Client: The target is UPF0310 protein Varpa_2087, from bacteria, and the binder is a small helical protein. I call the best design so far the template.
Target sequence: MAQRNWIAVASAEHARRGRDHRPLGFMQVGHGKLGPLKRIAAGDRVAYYSPATVFGGTDKLQSFVSIGIVLPGEPYEFDMGGGFIPWRRDVSYAASHEAPIAPLIEHLAFIETPKQWGYKFRFGMFDVTDADMALIARTMKADLKMLAL
Starting binder sequence: MLSALQRAFRELVAVRDDFTVADAFAIWQYLQGLERGDPAEGRRAFDARMEERFGGELSFEFEETLERVRRRLSR

Co-folded model of the target and the binder:
């Protein structure tokens, strides 16, 4: 099967935690839901969009924060304490720079209505074309060869 | 809770910080074959990848870890 491309949405704090985790990065979606993670095949690309720095925050970060390849393995539960046991997938994140979405809004095919560009992100996770993912990767100055783009 | 396969995979990829995504997939395929009782599955791709990447040299720690996980998965 061809690689798919996913945009996932989280606060930058949460996306950065998964990006910077060692020895492997991780991803969580929809406050730790299993279902969305099962839709992702090993080898698929994921990029995180973060509307704000912290969950519920009022800043307009509005940036792509991380980009990587989802590694093999089934989703697994991780006990974060306090009764919160989210589902995760392992991710190999590329070295990248966080990049604002604003310059990309009129160039991303998944944004059909530029004046309402934020609407799509309410779903938390959705697939995009190779062309859109490559544009995001280039803007983030990520290693396109690592991403097989 | 991680499966035995995924735990073994994580142990091996953590031994070196210079494994690429392609290296990781070769490791996964080999381990998957071991778990299925087919140690030849993925072995050729694994050996070829390691030779290409490291010239046939692997650290003692990696080889020790590999033998440990091989025994665990080959039942």
Nothing here has been measured in a lab: the structures are computed, and each effect is called from a structure prediction model's score for the interface. The first candidate is L2A/F25Y. What do the two old residues do, and what happens?

Consultant: In the template, L2 sits in the loop before helix 1 and lies against target Y76, while F25, on helix 2, fills a patch made by target A42, G43 and P72. The candidate is predicted to bind more weakly, so the template stays as it is. The model no longer places either new residue reliably, so there are no new contacts to read. A plausible reason is that alanine offers Y76 less surface and tyrosine brings a polar hydroxyl to a mostly nonpolar patch, but the pair can't be separated.

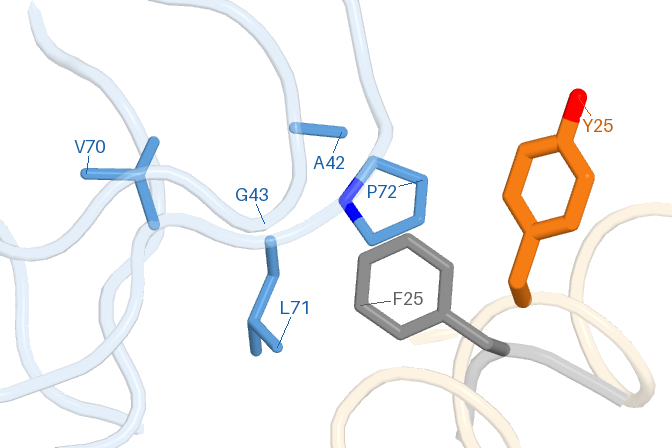
Close-up of F25Y with target residues A42, G43, V70, L71 and P72; the old side chain is gray, the new one orange and the target's residues blue. Throughout, dashed lines are the polar contacts of just the one model drawn; the text counts only contacts that most of the models share.

Client: Next is L2A again, this time with a change on helix 1: L2A/R10E. What is R10 doing?

Consultant: R10 makes a hydrogen bond to target Y76 and a salt bridge with target D90, next to L2's contact with Y76. With both edits in place, the model predicts a large loss of binding, and the template is unchanged. The new side chains have no dependable position at the site. The likely culprit is charge: glutamate is negative, like D90, so an attraction would become a repulsion. L2A may add to the damage.

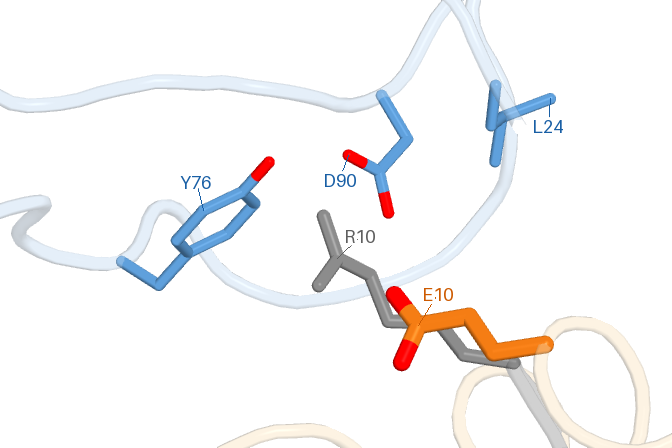
Close-up of R10E with target residues L24, Y76 and D90.

Client: Then L2P/W28Y. W28 is on helix 2, so what does it cover?

Consultant: W28 lies on target P72 and G73, and L2 still covers Y76. Predicted binding is about the same, and neither edit is carried forward. P2 keeps the contact with Y76, and Y28 keeps both P72 and G73. Elsewhere, R10 now also packs against D90, while Q6 gives up its contact with G73. Tyrosine probably serves here because it still presents an aromatic ring to the proline and glycine.

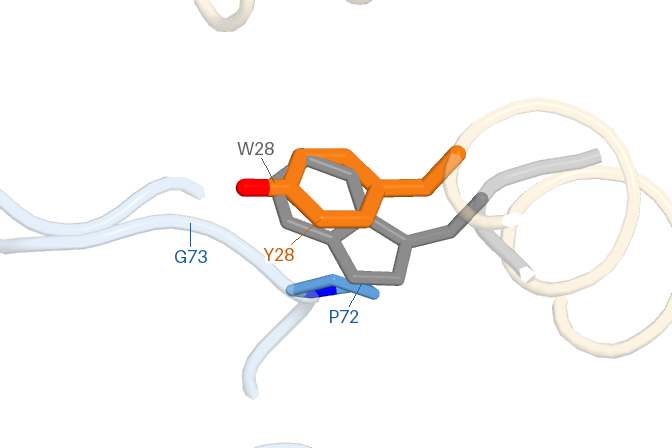
Close-up of W28Y with target residues P72 and G73.

Client: The next candidate is M1P/A24K, one edit at the very start of the chain and one on helix 2. Do the old residues matter?

Consultant: Not much, by their contacts. M1 only grazes target Y76 and E77, and A24 has no lasting contact with the target. Even so, the candidate is predicted to bind more tightly, and both edits enter the template. K24 now lies along target L24 and L71 and hydrogen-bonds to target S92. P1 has no stable contact, and F25 loses its touch on G43. My inference is that lysine suits the spot because its long carbon chain can cover the two leucines while its amino group meets a polar serine. The gain still belongs to the pair, since M1P is not tested apart from it.

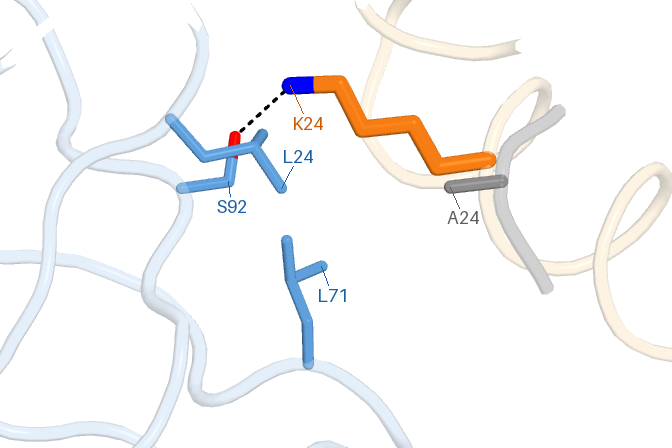
Close-up of A24K with target residues L24, L71 and S92.

Client: On that new template, W28Y/Q29R. What does Q29 contribute?

Consultant: Nothing steady; Q29 makes no lasting contact with the target, whereas W28 still covers P72 and G73. The prediction shows no real change, so the template keeps W28 and Q29. Y28 holds the same two target residues, and R29 finds no stable partner. As before, an aromatic ring at position 28 seems to be enough for this proline and glycine.

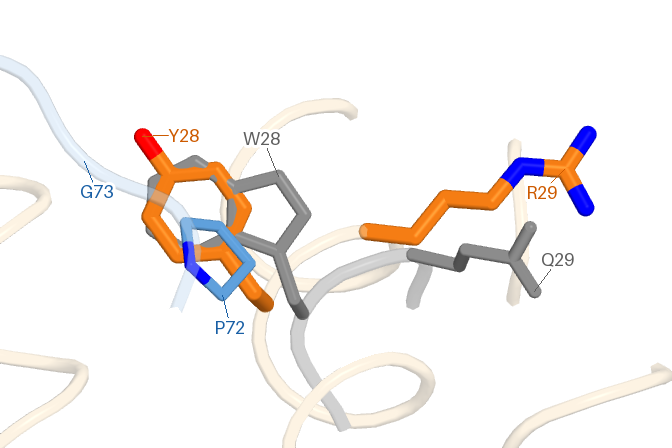
Close-up of W28Y/Q29R with target residues P72 and G73.

Client: Now L2V/F25M. Both replacements are still nonpolar. What are the old contacts here?

Consultant: L2 rests on Y76, and F25 covers A42 and P72 in the current template. The candidate shows a predicted loss, and the edits are dropped. V2 still reaches Y76, but M25 keeps only P72 and lets go of A42. That points to position 25, where methionine is nonpolar but lacks the flat ring of phenylalanine. It remains an inference, because the two edits come together.

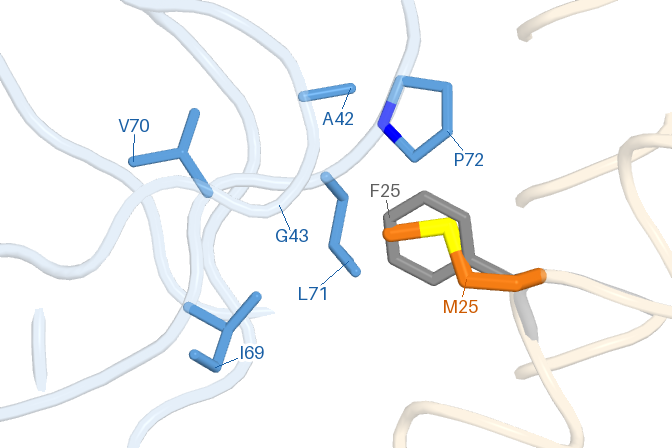
Close-up of F25M with target residues A42, G43, I69, V70, L71 and P72.

Client: A broader candidate follows: L2W/Q6K/F9V/R10M. That covers the loop and much of the contact face of helix 1. What is being replaced?

Consultant: L2 covers Y76. Q6 packs against G73 and hydrogen-bonds to both D90 and the backbone of target E74. F9 sits on target L71, and R10 holds its salt bridge with D90. Replacing all four brings a much weaker predicted interaction, and the template stays put. The model gives no trustworthy placement for any of the new residues. One likely contributor is R10M, since methionine has no charge to offer D90, though the share of each edit is unknown.

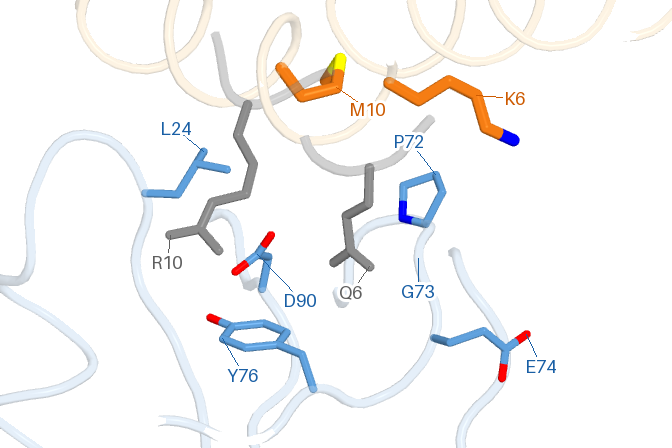
Close-up of Q6K/R10M, laid onto the earlier design's pose, with target residues L24, P72, G73, E74, Y76 and D90.

Client: Another group of four: Q6L/R10F/V21Y/W28V. V21 hasn't come up yet. Where is it?

Consultant: V21 is on helix 2, tucked against target I69 and M146. The other three have the roles already described: Q6 with G73, E74 and D90, R10 with D90, and W28 on P72 and G73. Together these edits are predicted to cost a great deal of affinity, so none is kept. Again no new contact can be read with confidence. The simplest inference is lost polarity on helix 1, where leucine and phenylalanine can't replace the hydrogen bonds and the salt bridge to D90. The edits at 21 and 28 may hurt too.

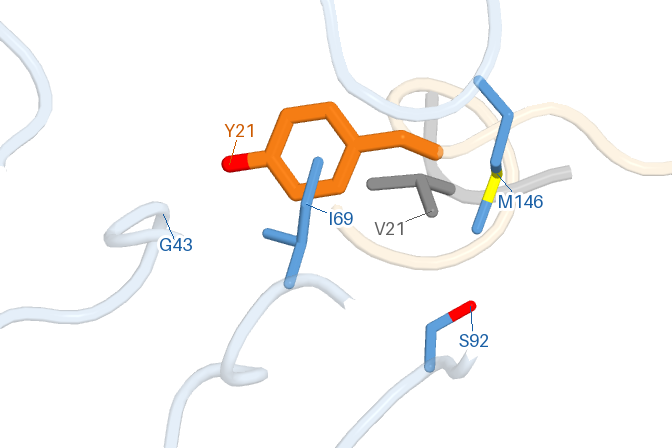
Close-up of V21Y with target residues G43, I69, S92 and M146.

Client: Then L2M/W28Y/Q32E/R75Q. Do Q32 and R75 touch the target?

Consultant: Neither has a lasting contact; Q32 is on helix 2 and R75 is at the chain's far end. L2 and W28 keep their usual places on Y76 and on P72 with G73. This candidate is predicted to bind more tightly, and all four edits join the template. The contacts don't explain why. M2 still covers Y76, Y28 still covers P72 and G73, and E32 and Q75 gain no steady contact. The predicted gain therefore belongs to the set, not to any one edit.

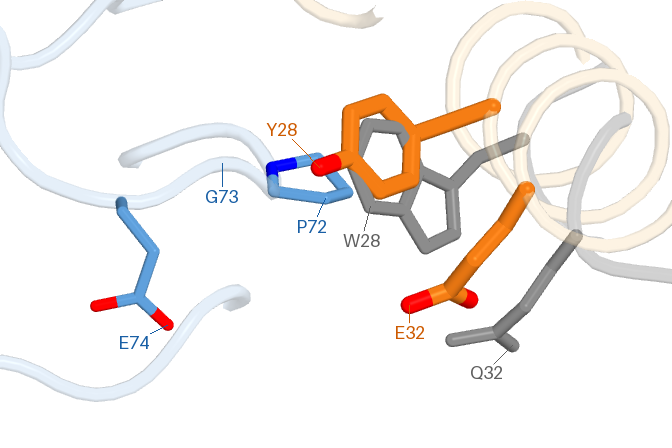
Close-up of W28Y/Q32E with target residues P72, G73 and E74.

Client: With Y28 now in the template, the next candidate is F9Y/R10F/F25Y/Y28R. What is at stake?

Consultant: F9 packs on target L24 and L71, F25 on A42 and P72, and Y28 on P72 and G73. R10 is modelled more loosely in this template, just brushing H21, P23, L24 and D90. The computed outcome is a severe loss, and the template is retained. None of the replacements settles into a reliable position. A reasonable inference is that Y28R trades an aromatic ring for a charged, flexible chain over proline and glycine, but three other edits accompany it.

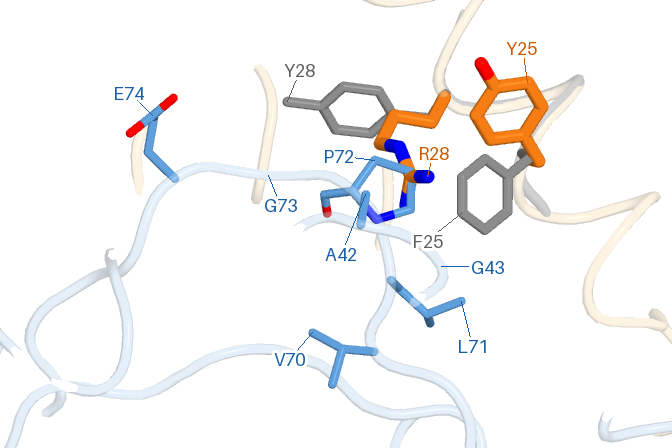
Close-up of F25Y/Y28R, laid onto the earlier design's pose, with target residues A42, G43, V70, L71, P72, G73 and E74.

Client: Next, Q29R/E63R. E63 is on helix 4. Is either residue at the interface?

Consultant: Not in any lasting way; neither old residue has a steady contact with the target. The pair nevertheless gives a predicted gain, and both arginines are carried forward. R29 just grazes P72, and R63 touches nothing steadily. So the contacts leave the improvement largely unexplained, and it can't be assigned to one arginine or the other.

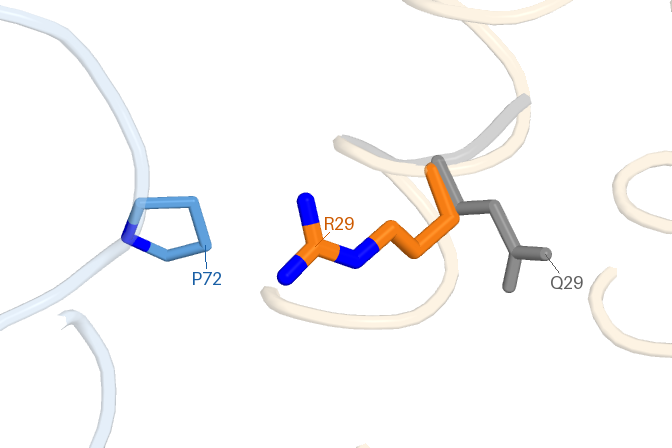
Close-up of Q29R with target residue P72.

Client: Back to helix 1 with Q6E/F9L. What do Q6 and F9 hold in this template?

Consultant: Q6 hydrogen-bonds to D90, and F9 packs on L24 and L71. The two edits together are predicted to weaken binding severely, and the template doesn't change. E6 no longer bonds to D90; it lies against G73 and hydrogen-bonds to the backbone of E74. L9 keeps L24 but loses L71, while V13 gains a contact with target P23. Leucine is nonpolar but has no aromatic ring, which may be why it covers less here. How the loss divides between the two positions is open.

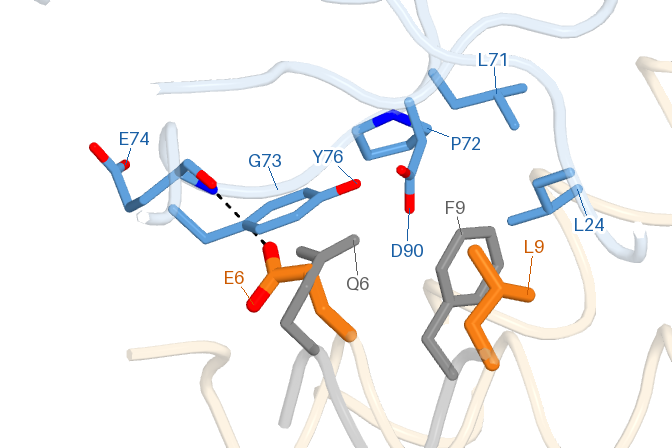
Close-up of Q6E/F9L with target residues L24, L71, P72, G73, E74, Y76 and D90.

Client: Now P1H/Q6Y/V21Y/Y28V. What do those four touch at present?

Consultant: P1 skims Y76 and E77, Q6 hydrogen-bonds to D90, V21 packs on I69 and M146, and Y28 covers P72 and G73. The candidate is predicted to bind far more weakly, so all four edits are set aside. The model can't place the new side chains dependably. Valine at 28 has no ring to lay over P72 and G73, which is one likely source of trouble among several.

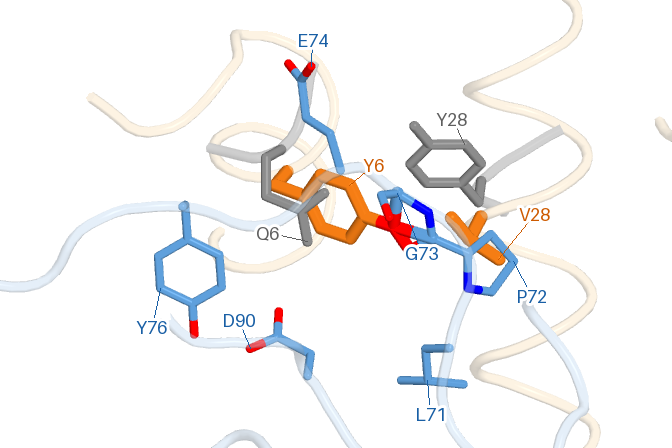
Close-up of Q6Y/Y28V with target residues L71, P72, G73, E74, Y76 and D90.

Client: The next candidate is P1Q/F9A/Y28W/G55A. It puts tryptophan back at 28. What about the others?

Consultant: G55 is in a loop with no steady target contact, P1 only skims Y76 and E77, F9 covers L24 and L71, and Y28 covers P72 and G73. The prediction is a loss, and the template stands. Yet some contacts grow. W28 packs on L24, L71, P72 and D90 and hydrogen-bonds to the backbone of P72. The backbone of Q1 pairs with that of E77, and R10 reaches P23. A9, however, has no steady contact, and A55 has none either. The likely weak point is F9A, because alanine is too small to replace the phenylalanine on the two leucines.

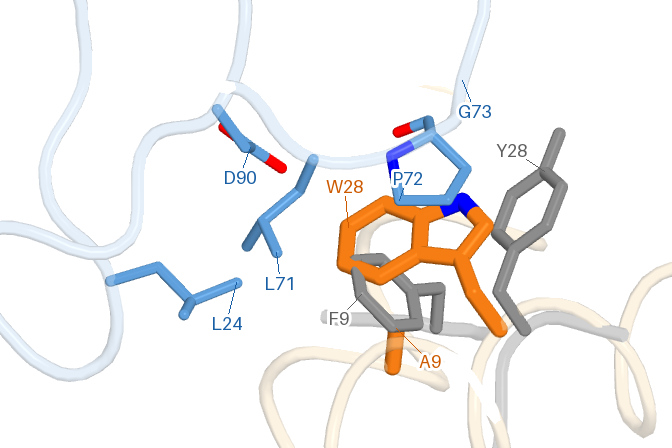
Close-up of Y28W/F9A with target residues L24, L71, P72, G73 and D90.

Client: Then Q6E/R29V. This is glutamate at 6 again, but with F9 intact. What changes?

Consultant: The old Q6 hydrogen-bonds to D90, and R29 only brushes P72. Predicted binding is about the same, and the template keeps Q6 and R29. E6 now sits near D90 with the same negative charge, which should be unfavorable, and V29 has no steady contact. On the other side, R10 gains contacts with P23 and Y76, and F25 regains G43. Those added contacts may offset the clash of charge. The result also suggests that F9L matters more than Q6E in the earlier pair, though the partner edits differ.

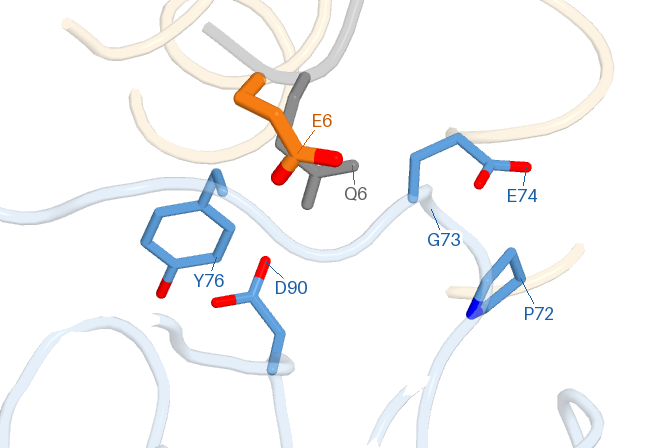
Close-up of Q6E with target residues P72, G73, E74, Y76 and D90.

Client: Now P1F/Q6I/V21W/K24E. This one reverses the charge at K24. What is K24 doing now?

Consultant: K24 still packs on L24 and L71 and hydrogen-bonds to S92. V21 sits on I69 and M146, Q6 bonds to D90, and P1 grazes Y76 and E77. The model predicts a drastic loss, and nothing is carried forward. There is no confident position for any new residue. Size is a plausible factor, since tryptophan is far bulkier than the valine that fits against I69 and M146. K24E and Q6I could contribute as well.

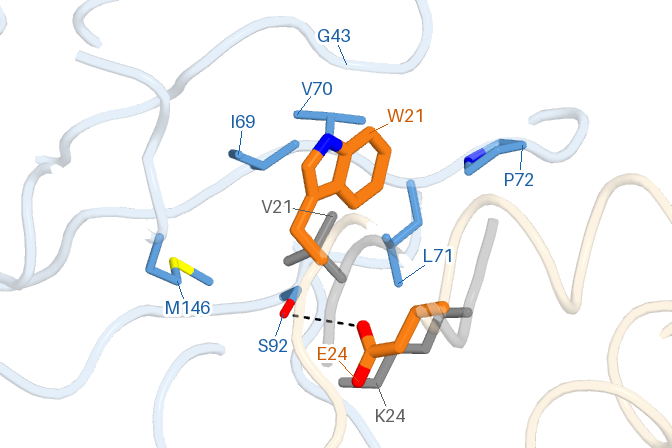
Close-up of V21W/K24E with target residues G43, I69, V70, L71, P72, S92 and M146.

Client: Next, Q6Y/R10N/A14F/F25W. A14 is new to the discussion. What does it do?

Consultant: A14, on helix 1, rests against P23. In this template R10 again has both its hydrogen bond to Y76 and its salt bridge with D90, Q6 bonds to D90, and F25 covers A42, L71 and P72. The four edits together bring a very large predicted loss, and the template is untouched. The new residues can't be located reliably. Asparagine is neutral, so it can't restore the salt bridge with D90, which is a likely part of the cost. The larger rings at 6, 14 and 25 may be others.

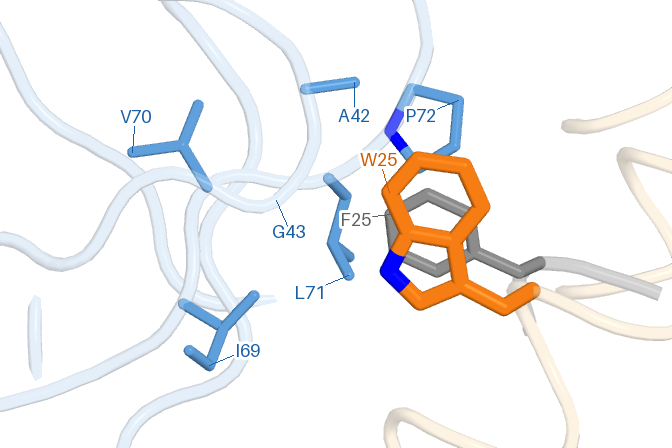
Close-up of F25W with target residues A42, G43, I69, V70, L71 and P72.

Client: And F9A/R29Q, which removes the phenylalanine with few other changes?

Consultant: F9 packs on L24 and L71, while R29 merely grazes P72. The candidate is predicted to bind much more weakly, and the template remains as it was. A9 has no steady contact, and Q29 grazes P72 much as the arginine does. M2 gains target F78, F25 gains G43 and Y28 gains L24, but Q6 loses its bond to D90 and Y28 loses G73. Since position 29 hardly changes its contact, the loss most likely comes from swapping a large aromatic side chain for a tiny one at 9.

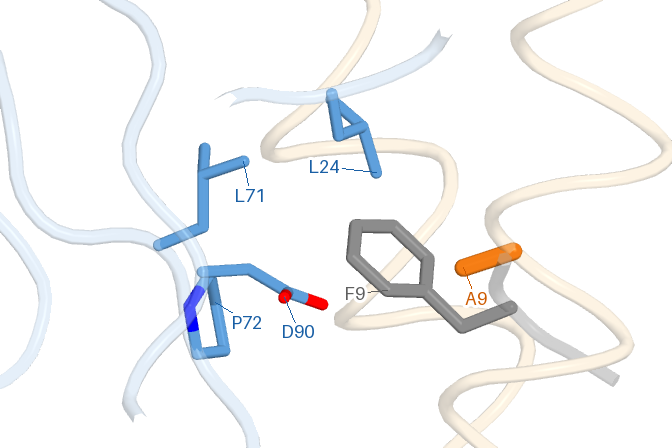
Close-up of F9A with target residues L24, L71, P72 and D90.

Client: Which design stands as the best overall, and how does it compare with the start?

Consultant: It is the template that took in Q29R/E63R. Relative to the start it carries M1P/L2M/A24K/W28Y/Q29R/Q32E/E63R/R75Q, and it is predicted to bind far more tightly.
Final binder sequence: PMSALQRAFRELVAVRDDFTVADKFAIYRYLEGLERGDPAEGRRAFDARMEERFGGELSFEFRETLERVRRRLSQ

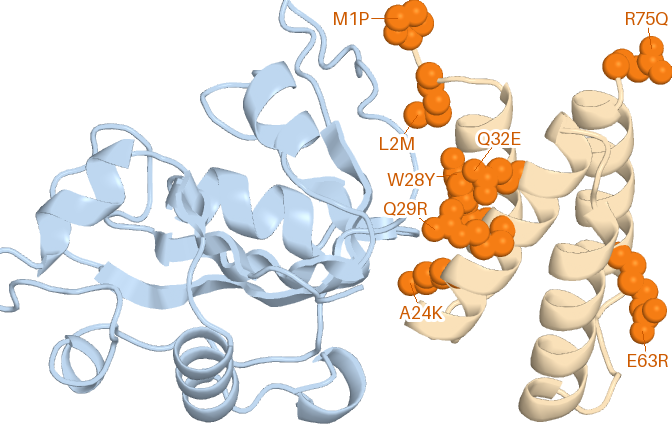
The whole final complex, with the target pale blue, the binder pale orange and the side chains that differ from the start shown as orange spheres.

Client: What does this target want from a binder, then?

Consultant: The predictions favor a nonpolar, partly aromatic face with a few well-placed polar groups. On helix 1, position 9 wants phenylalanine over target L24 and L71; every smaller replacement comes with a predicted loss, and alanine gives the clearest case. Position 10 favors arginine, which can pair with D90 and reach Y76. Acidic, neutral and nonpolar replacements all appear in much weaker candidates, though always alongside other edits. Q6 suits D90 too, but glutamate is tolerated in one pairing, so that position looks less strict. A14 is small against P23, and the one larger residue tried there comes in a poor combination.

On helix 2, position 25 favors phenylalanine against A42, L71 and P72; tyrosine, methionine and tryptophan all coincide with losses. Position 28 needs an aromatic ring over P72 and G73. Tyrosine and tryptophan both serve, while valine and arginine appear only in much weaker candidates. V21 fits I69 and M146, and bulky aromatics there are best avoided, with the caution that they are never tested alone. Lysine at 24 is a promising way to cover L24 and L71 while reaching S92, although its predicted gain is shared with M1P.

In the loop, position 2 wants a nonpolar side chain on Y76, and leucine, methionine, valine and proline all keep that contact. Finally, some predicted gains arrive with edits that barely meet the target, such as Q29R/E63R, and the contacts don't say why. Those are worth keeping as a set, not turning into a rule.